Researcher: The target is the phage tail tape measure protein from Eubacterium limosum.

Target sequence: MNAISASMDAAIKRTDIMNNFPKVMSNMGISAEASQAAITKMSDKLTGLPTSIDAAASSVQRFTSKNNDVGKSTDMFLALNNALLAGGIH

Starting minibinder: MSRRSRTQFIFDVYDRMQDVFSRSDDEDMEDNADELVEEVVREYANPSSRGRFRKSLRKVARLTIEVVKAQRRKRRALR

Backbone model:
Amino acid sequence: MNAISASMDAAIKRTDIMNNFPKVMSNMGISAEASQAAITKMSDKLTGLPTSIDAAASSVQRFTSKNNDVGKSTDMFLALNNALLAGGIH
Amino acid sequence: MSRRSRTQFIFDVYDRMQDVFSRSDDEDMEDNADELVEEVVREYANPSSRGRFRKSLRKVARLTIEVVKAQRRKRRALR
Repeated sequence: MNAISASMDAAIKRTDIMNNFPKVMSNMGISAEASQAAITKMSDKLTGLPTSIDAAASSVQRFTSKNNDVGKSTDMFLALNNALLAGGIH
Repeated sequence: MSRRSRTQFIFDVYDRMQDVFSRSDDEDMEDNADELVEEVVREYANPSSRGRFRKSLRKVARLTIEVVKAQRRKRRALR
């Protein structure tokens, strides 16, 4: 299907995010560079946490559709996710 | 914690912060942030973890204030 699904577990899951997220951001006028920076930060900060990167990307897309700032939307999601993990929300 | 419950929290808090700060004068935003953070802490946080929960919410509030202020500057620049 795609080349980044090659040998490593984590690389397989990044394919869907790399294809869909930049396209959605581009439709909002967000640069490819800003989109890639957001993907990289989500991947880095969510490594080892129980939060899927697909869920993160979906939330960031929604936030960005309202505020048009993918960088701050990513940071907002990560901070909200940290609150969840600290608080044990039911 | 279920995914649906976590998503509901994330969207609830995001939407509330956007709404509050969009209605706040710039000089009131920090006080309104303190009020909203405490309200959310009371609603959601376990007592044993309120400190870390509050810290993370204050970061969300600060980021949201920056977004609202930037949007106001952009709207003024278009006039």

Modeller: Every structure and binding outcome here comes from computation rather than experiment.

Researcher: What does F9M/V13A do to the starting binder?

Modeller: Computed binding goes down sharply. In the binder's first helix, Phe9 lies against target Leu80, Ala83 and Leu84, whereas Met9 meets Leu84 and Ile89. Binder Ala13 hardly reaches target Leu80, which valine covered. Thinner hydrophobic cover over Leu80 may explain the loss.

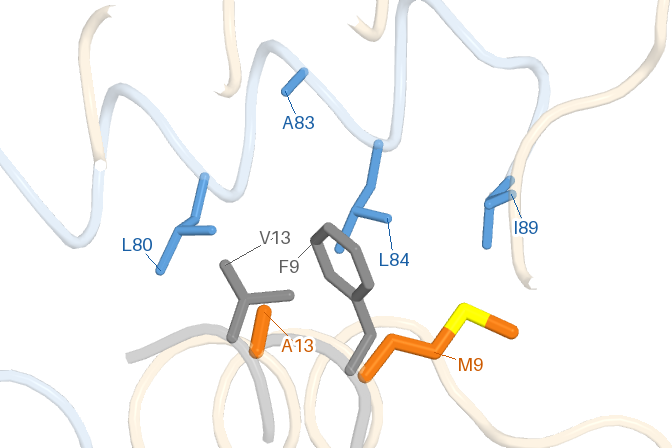
F9M/V13A near target Leu80, Ala83, Leu84 and Ile89, with old side chains gray, new ones orange and target residues blue. Each close-up shows one of several predicted models, with close polar atoms joined by dashes; the text follows the consensus of the predictions, so the two can differ.

Researcher: What about F9W/S49D?

Modeller: It is predicted to be tolerated, without gain, so the starting design stays. Binder Trp9 still covers target Leu80 and Leu84, though not Ala83. In a binder loop, Asp49 touches target Ala86 but loses serine's hydrogen bond to that backbone, suggesting the bond is dispensable.

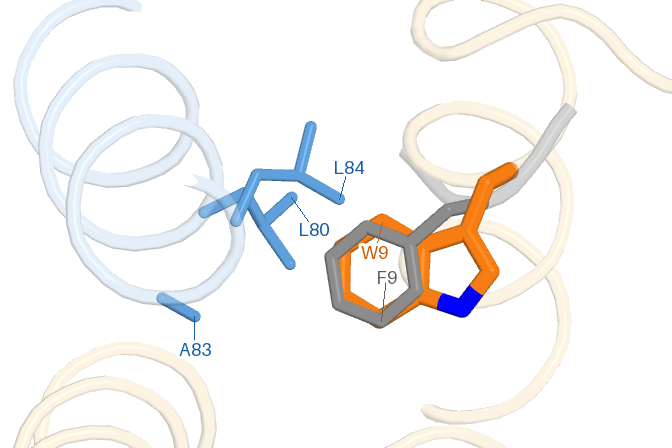
F9W beside target Leu80, Ala83 and Leu84.

Researcher: And M1Q/F53E?

Modeller: The predicted effect is strongly negative, and the binder cannot be placed reliably. Its Met1 touched target Ile89, while Phe53, in its third helix, met target Ala83, Gly87 and Ile89. A carboxylate probably suits that nonpolar patch poorly.

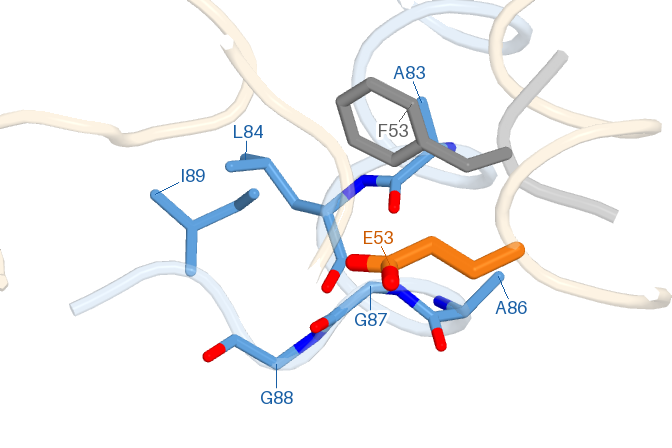
F53E overlaid on the earlier design's pose, near target Ala83, Gly87 and Ile89.

Researcher: How does M1R/L63F fare?

Modeller: It is predicted to be very damaging, again leaving no trustworthy arrangement. Binder Leu63, in the third helix, rested against target Asp75 and Met76. A rigid ring may fit badly there, though a charge replacing binder Met1 could also matter.

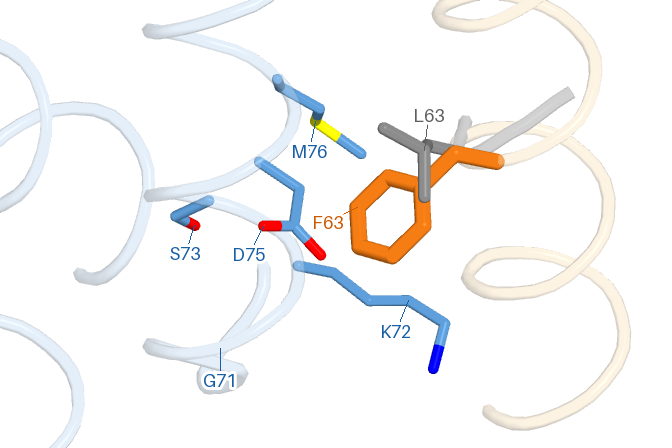
L63F overlaid on the earlier design's pose, near target Lys72, Asp75 and Met76.

Researcher: What happens with N46R/S49G?

Modeller: The modelled interaction gets stronger, making this the best design so far. The binder's loop residue Asn46 hydrogen-bonded to the backbone of target Gly87 and Gly88. Arg46 instead bonds backbone to backbone with Gly87 and reaches target His90, while binder Gly49 only grazes target Ala86. Arginine's reach or glycine's flexibility may help the loop settle.

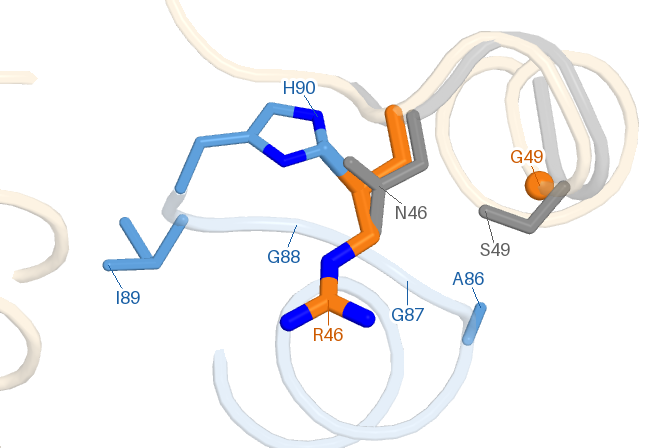
N46R/S49G along target residues Ala86 to His90.

Researcher: Building on that, what about Y14I/L63I?

Modeller: Computed binding goes down. In the binder's first helix, Tyr14 hydrogen-bonded to target Asn67 and the Phe63 backbone. Isoleucine loses those bonds and trades target Lys66 for Leu80. Binder Ile63 keeps leucine's contacts and adds target Lys72, so the visible losses are at position 14, though either replacement could contribute.

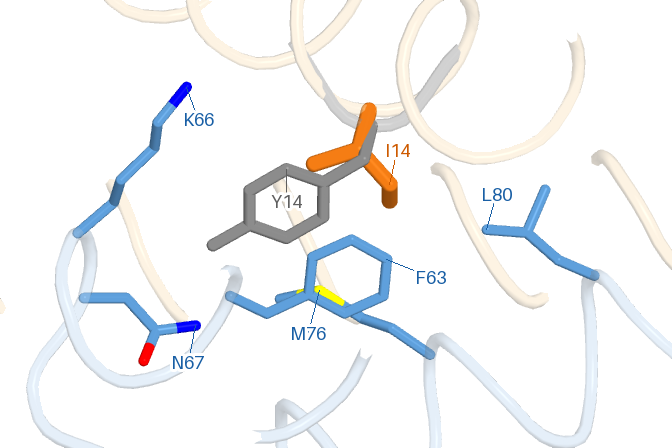
Y14I among target Phe63, Lys66, Asn67, Met76 and Leu80.

Researcher: And R46S/L63T?

Modeller: This is expected to reduce affinity greatly. Binder Ser46 hydrogen-bonds to the backbone of target Gly87 but misses His90, and binder Thr63 keeps target Met76 but loses Asp75. The shorter side chains plausibly leave both sites underfilled.

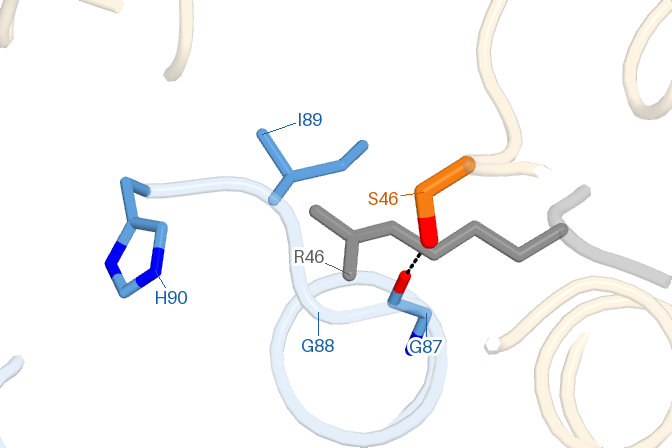
R46S beside target residues Gly87 to His90.

Researcher: What does V13Y/Y14R do?

Modeller: The modelled interaction gets much weaker, with no dependable placement. Tyrosine may crowd target Leu80, where binder Val13 fitted, and binder Arg14 would bring positive charge near target Lys66 and the nonpolar Phe63 and Met76.

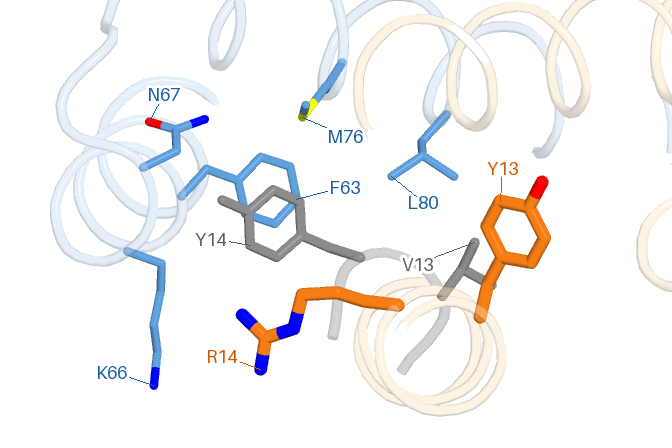
V13Y/Y14R near target Phe63, Lys66, Met76 and Leu80.

Researcher: How about I10F/D25P?

Modeller: The predicted effect is positive, and this becomes the best design so far. In the first helix, binder Phe10 keeps target Phe77, Leu80 and Leu84, exchanging Phe63 for Asn81. The ring may fill this hydrophobic patch better. Binder position 25 has no lasting target contact before or after, though proline could stiffen its loop.

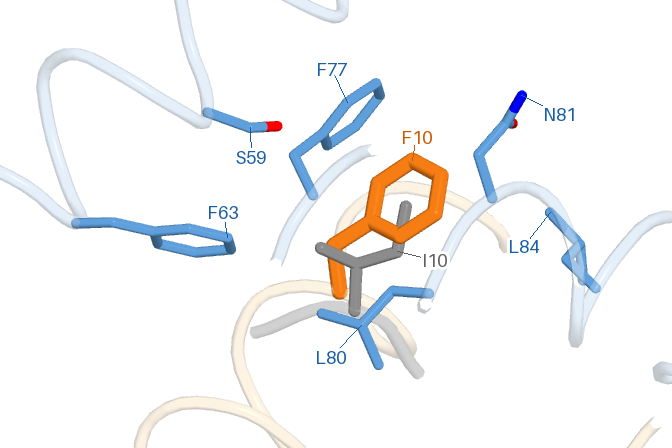
I10F among target Phe63, Phe77, Leu80, Asn81 and Leu84.

Researcher: From there, what about Y14L/R52Y?

Modeller: Computed binding goes down steeply. Binder Leu14 retains only target Phe63, losing Lys66, Met76 and tyrosine's hydrogen bonds. In the third helix, binder Tyr52 adds target Asn82 but loses arginine's bond to the Ala86 backbone.

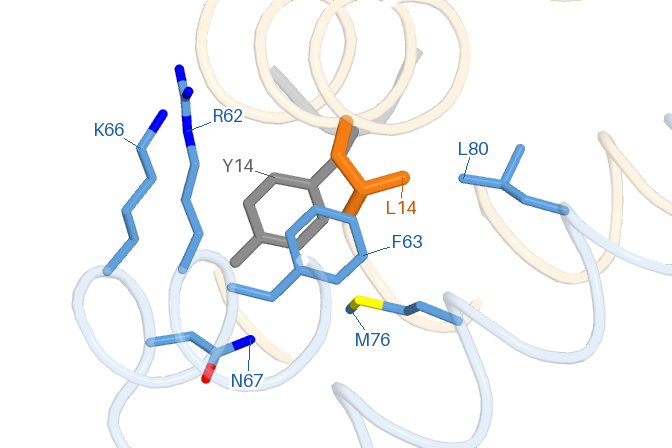
Y14L near target Phe63, Lys66, Asn67 and Met76.

Researcher: And F9D/E66L?

Modeller: The pair is predicted to be highly damaging, and the binder's position becomes uncertain. Its Asp9 would put a charge against target Leu80 and Leu84, probably at a cost. Its Leu66, in the third helix, cannot form glutamate's salt bridge with target Lys72.

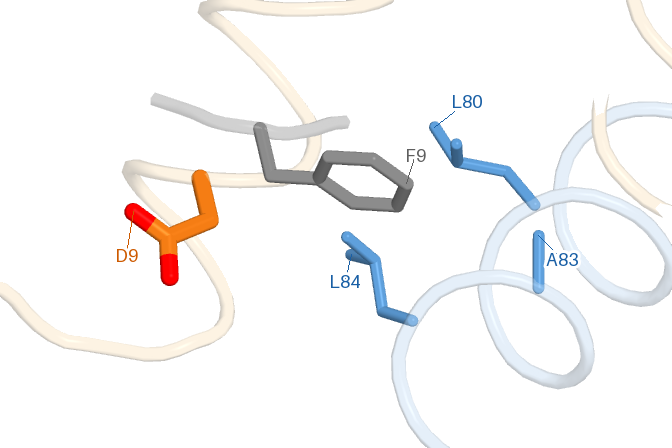
F9D beside target Leu80, Ala83 and Leu84.

Researcher: What comes of Y14G/R52E?

Modeller: Computed binding is about unchanged, and the variant is not kept. Binder Gly14 and Glu52 lose their predecessors' hydrogen bonds and scarcely meet the target. Elsewhere, binder Arg6 bonds to the target's Pro50 backbone, and binder Phe11 and Gln18 reach target Ser58 and Lys66, respectively. These may compensate, but the contacts don't fully explain why this fares so differently from Y14L/R52Y.

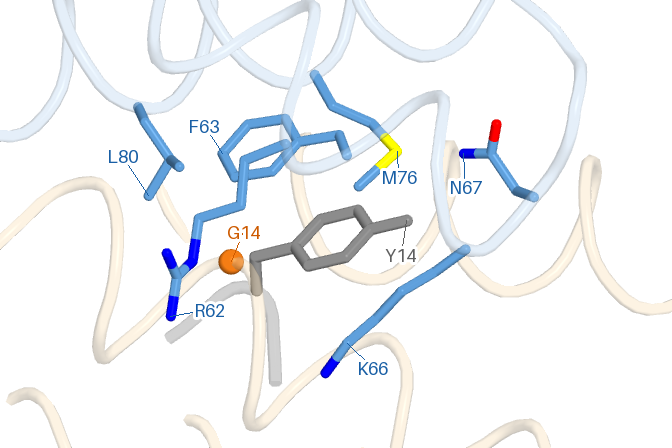
Y14G near target Phe63, Lys66, Asn67 and Leu80.

Researcher: What about F11G/Y14M?

Modeller: The predicted effect is negative. Binder Phe11, in the first helix, covered target Ser59, Arg62 and Phe63, whereas glycine merely brushes Arg62. Binder Met14 touches target Phe63, Met76 and Leu80 without tyrosine's hydrogen bonds. Removing both rings may cost too much packing.

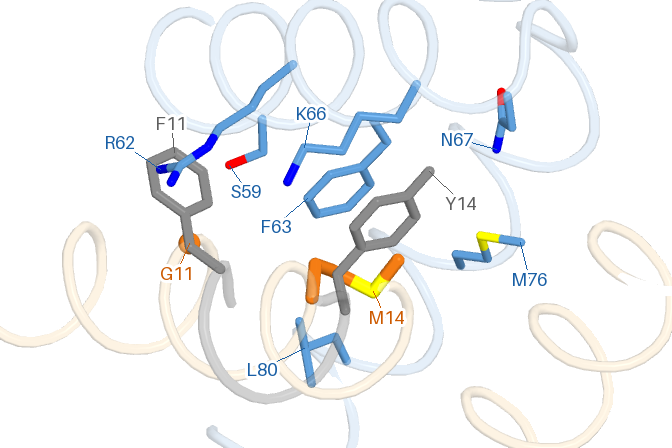
F11G/Y14M near target Ser59, Arg62, Phe63 and Met76.

Researcher: How does L63Q/E66Y turn out?

Modeller: The modelled interaction gets far weaker. Neither new residue stays in touch with the target, so their predecessors' packing against target Asp75 and Met76 and salt bridge to Lys72 disappear. This end of the binder's third helix seems to lose its hold.

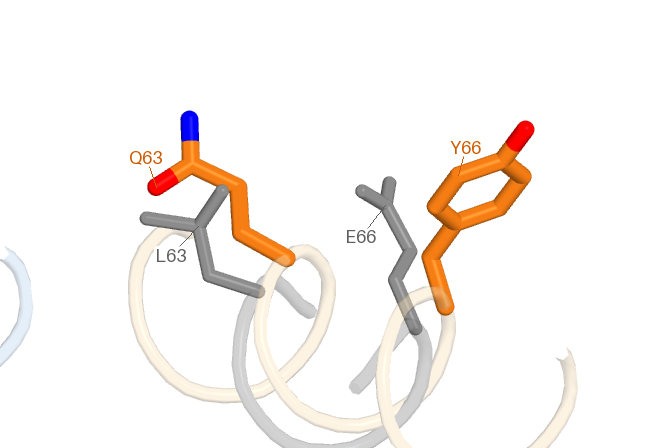
L63Q/E66Y with the old binder overlaid on the new pose and no target residue near enough to draw.

Researcher: And F10L/E66W?

Modeller: It is predicted to be tolerated, leaving the best design so far unchanged. Binder Leu10 keeps target Phe77, Leu80 and Leu84, dropping Asn81. Binder Trp66 lies against target Lys72 without a salt bridge, which suggests that bridge is not essential.

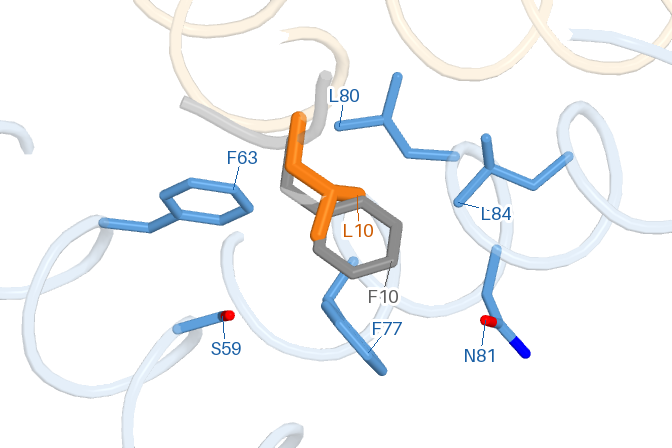
F10L among target Phe77, Leu80, Asn81 and Leu84.

Researcher: What does F53M/L63I do?

Modeller: It is expected to reduce affinity. Binder Met53 keeps target Ala83 and Gly87 but loses Gly88, while binder Ile63 again adds target Lys72. Target Asn67 also loses contact with binder Tyr14 and Val67, so a small shift in seating may be responsible.

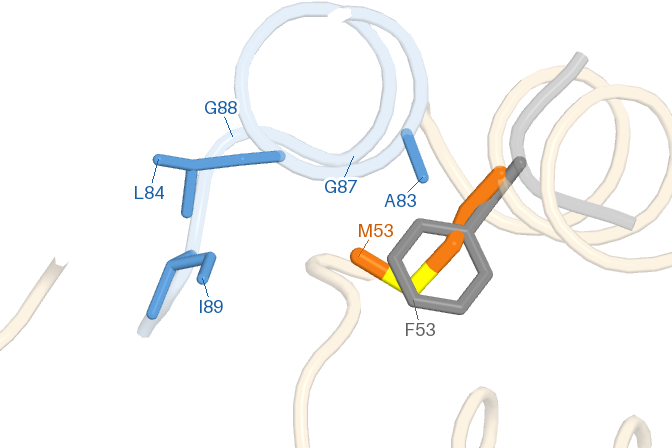
F53M near target Ala83, Gly87 and Gly88.

Researcher: And F11D/V60F?

Modeller: Computed binding goes up, and both replacements are kept. Binder Asp11 gives up target Ser59 and Phe63 but forms a salt bridge with Arg62. In the third helix, binder Phe60 keeps target Leu80 and trades Ala79 for Met76, which binder Thr64 now touches too. Charge pairing, fuller packing or both may outweigh binder Tyr14's lost bond to the target's Phe63 backbone.

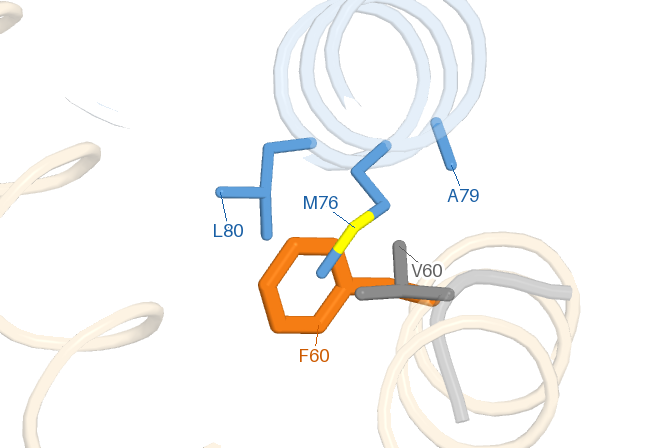
V60F beside target Met76, Ala79 and Leu80.

Researcher: Which design is best overall?

Modeller: The one carrying I10F/F11D/D25P/N46R/S49G/V60F, whose computed binding is far stronger than the starting design's, with a confidently predicted interface.

Final sequence: MSRRSRTQFFDDVYDRMQDVFSRSPDEDMEDNADELVEEVVREYARPSGRGRFRKSLRKFARLTIEVVKAQRRKRRALR

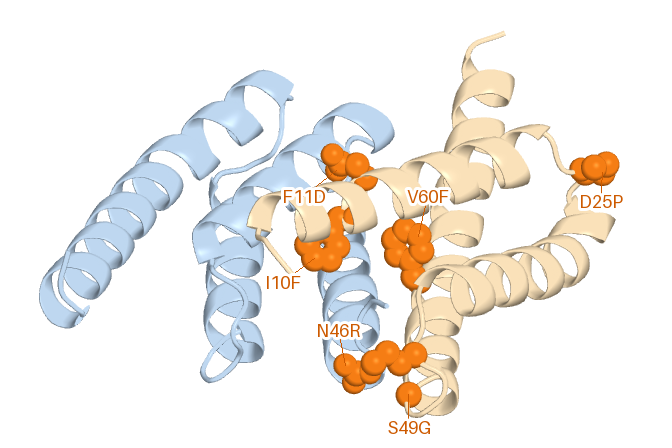
The whole final complex, with the target pale blue, the binder pale orange and side chains that differ from the start as orange spheres.

Researcher: What does this target want from a binder?

Modeller: The predictions favor hydrophobic cover over target Met76, Phe77, Leu80, Ala83 and Leu84. On the binder, that means aromatics at 9, 53 and 60, phenylalanine or leucine at 10, valine at 13 and leucine at 63. Every variant replacing Leu63 fares worse, though replacements always come in pairs, so individual roles remain inferences.

Around that core, they favor binder aspartates at 11 and 15 facing target Arg62, and a binder loop with Arg46 and Gly49 beside target Ala86 to His90. Tyrosine is the safest choice at binder position 14, although glycine is tolerated alongside R52E. Binder position 66 can meet target Lys72 with glutamate or tryptophan.

They argue against charges at binder positions 9 and 53, much smaller or larger residues at 13, and polar, beta-branched or aromatic ones at 63.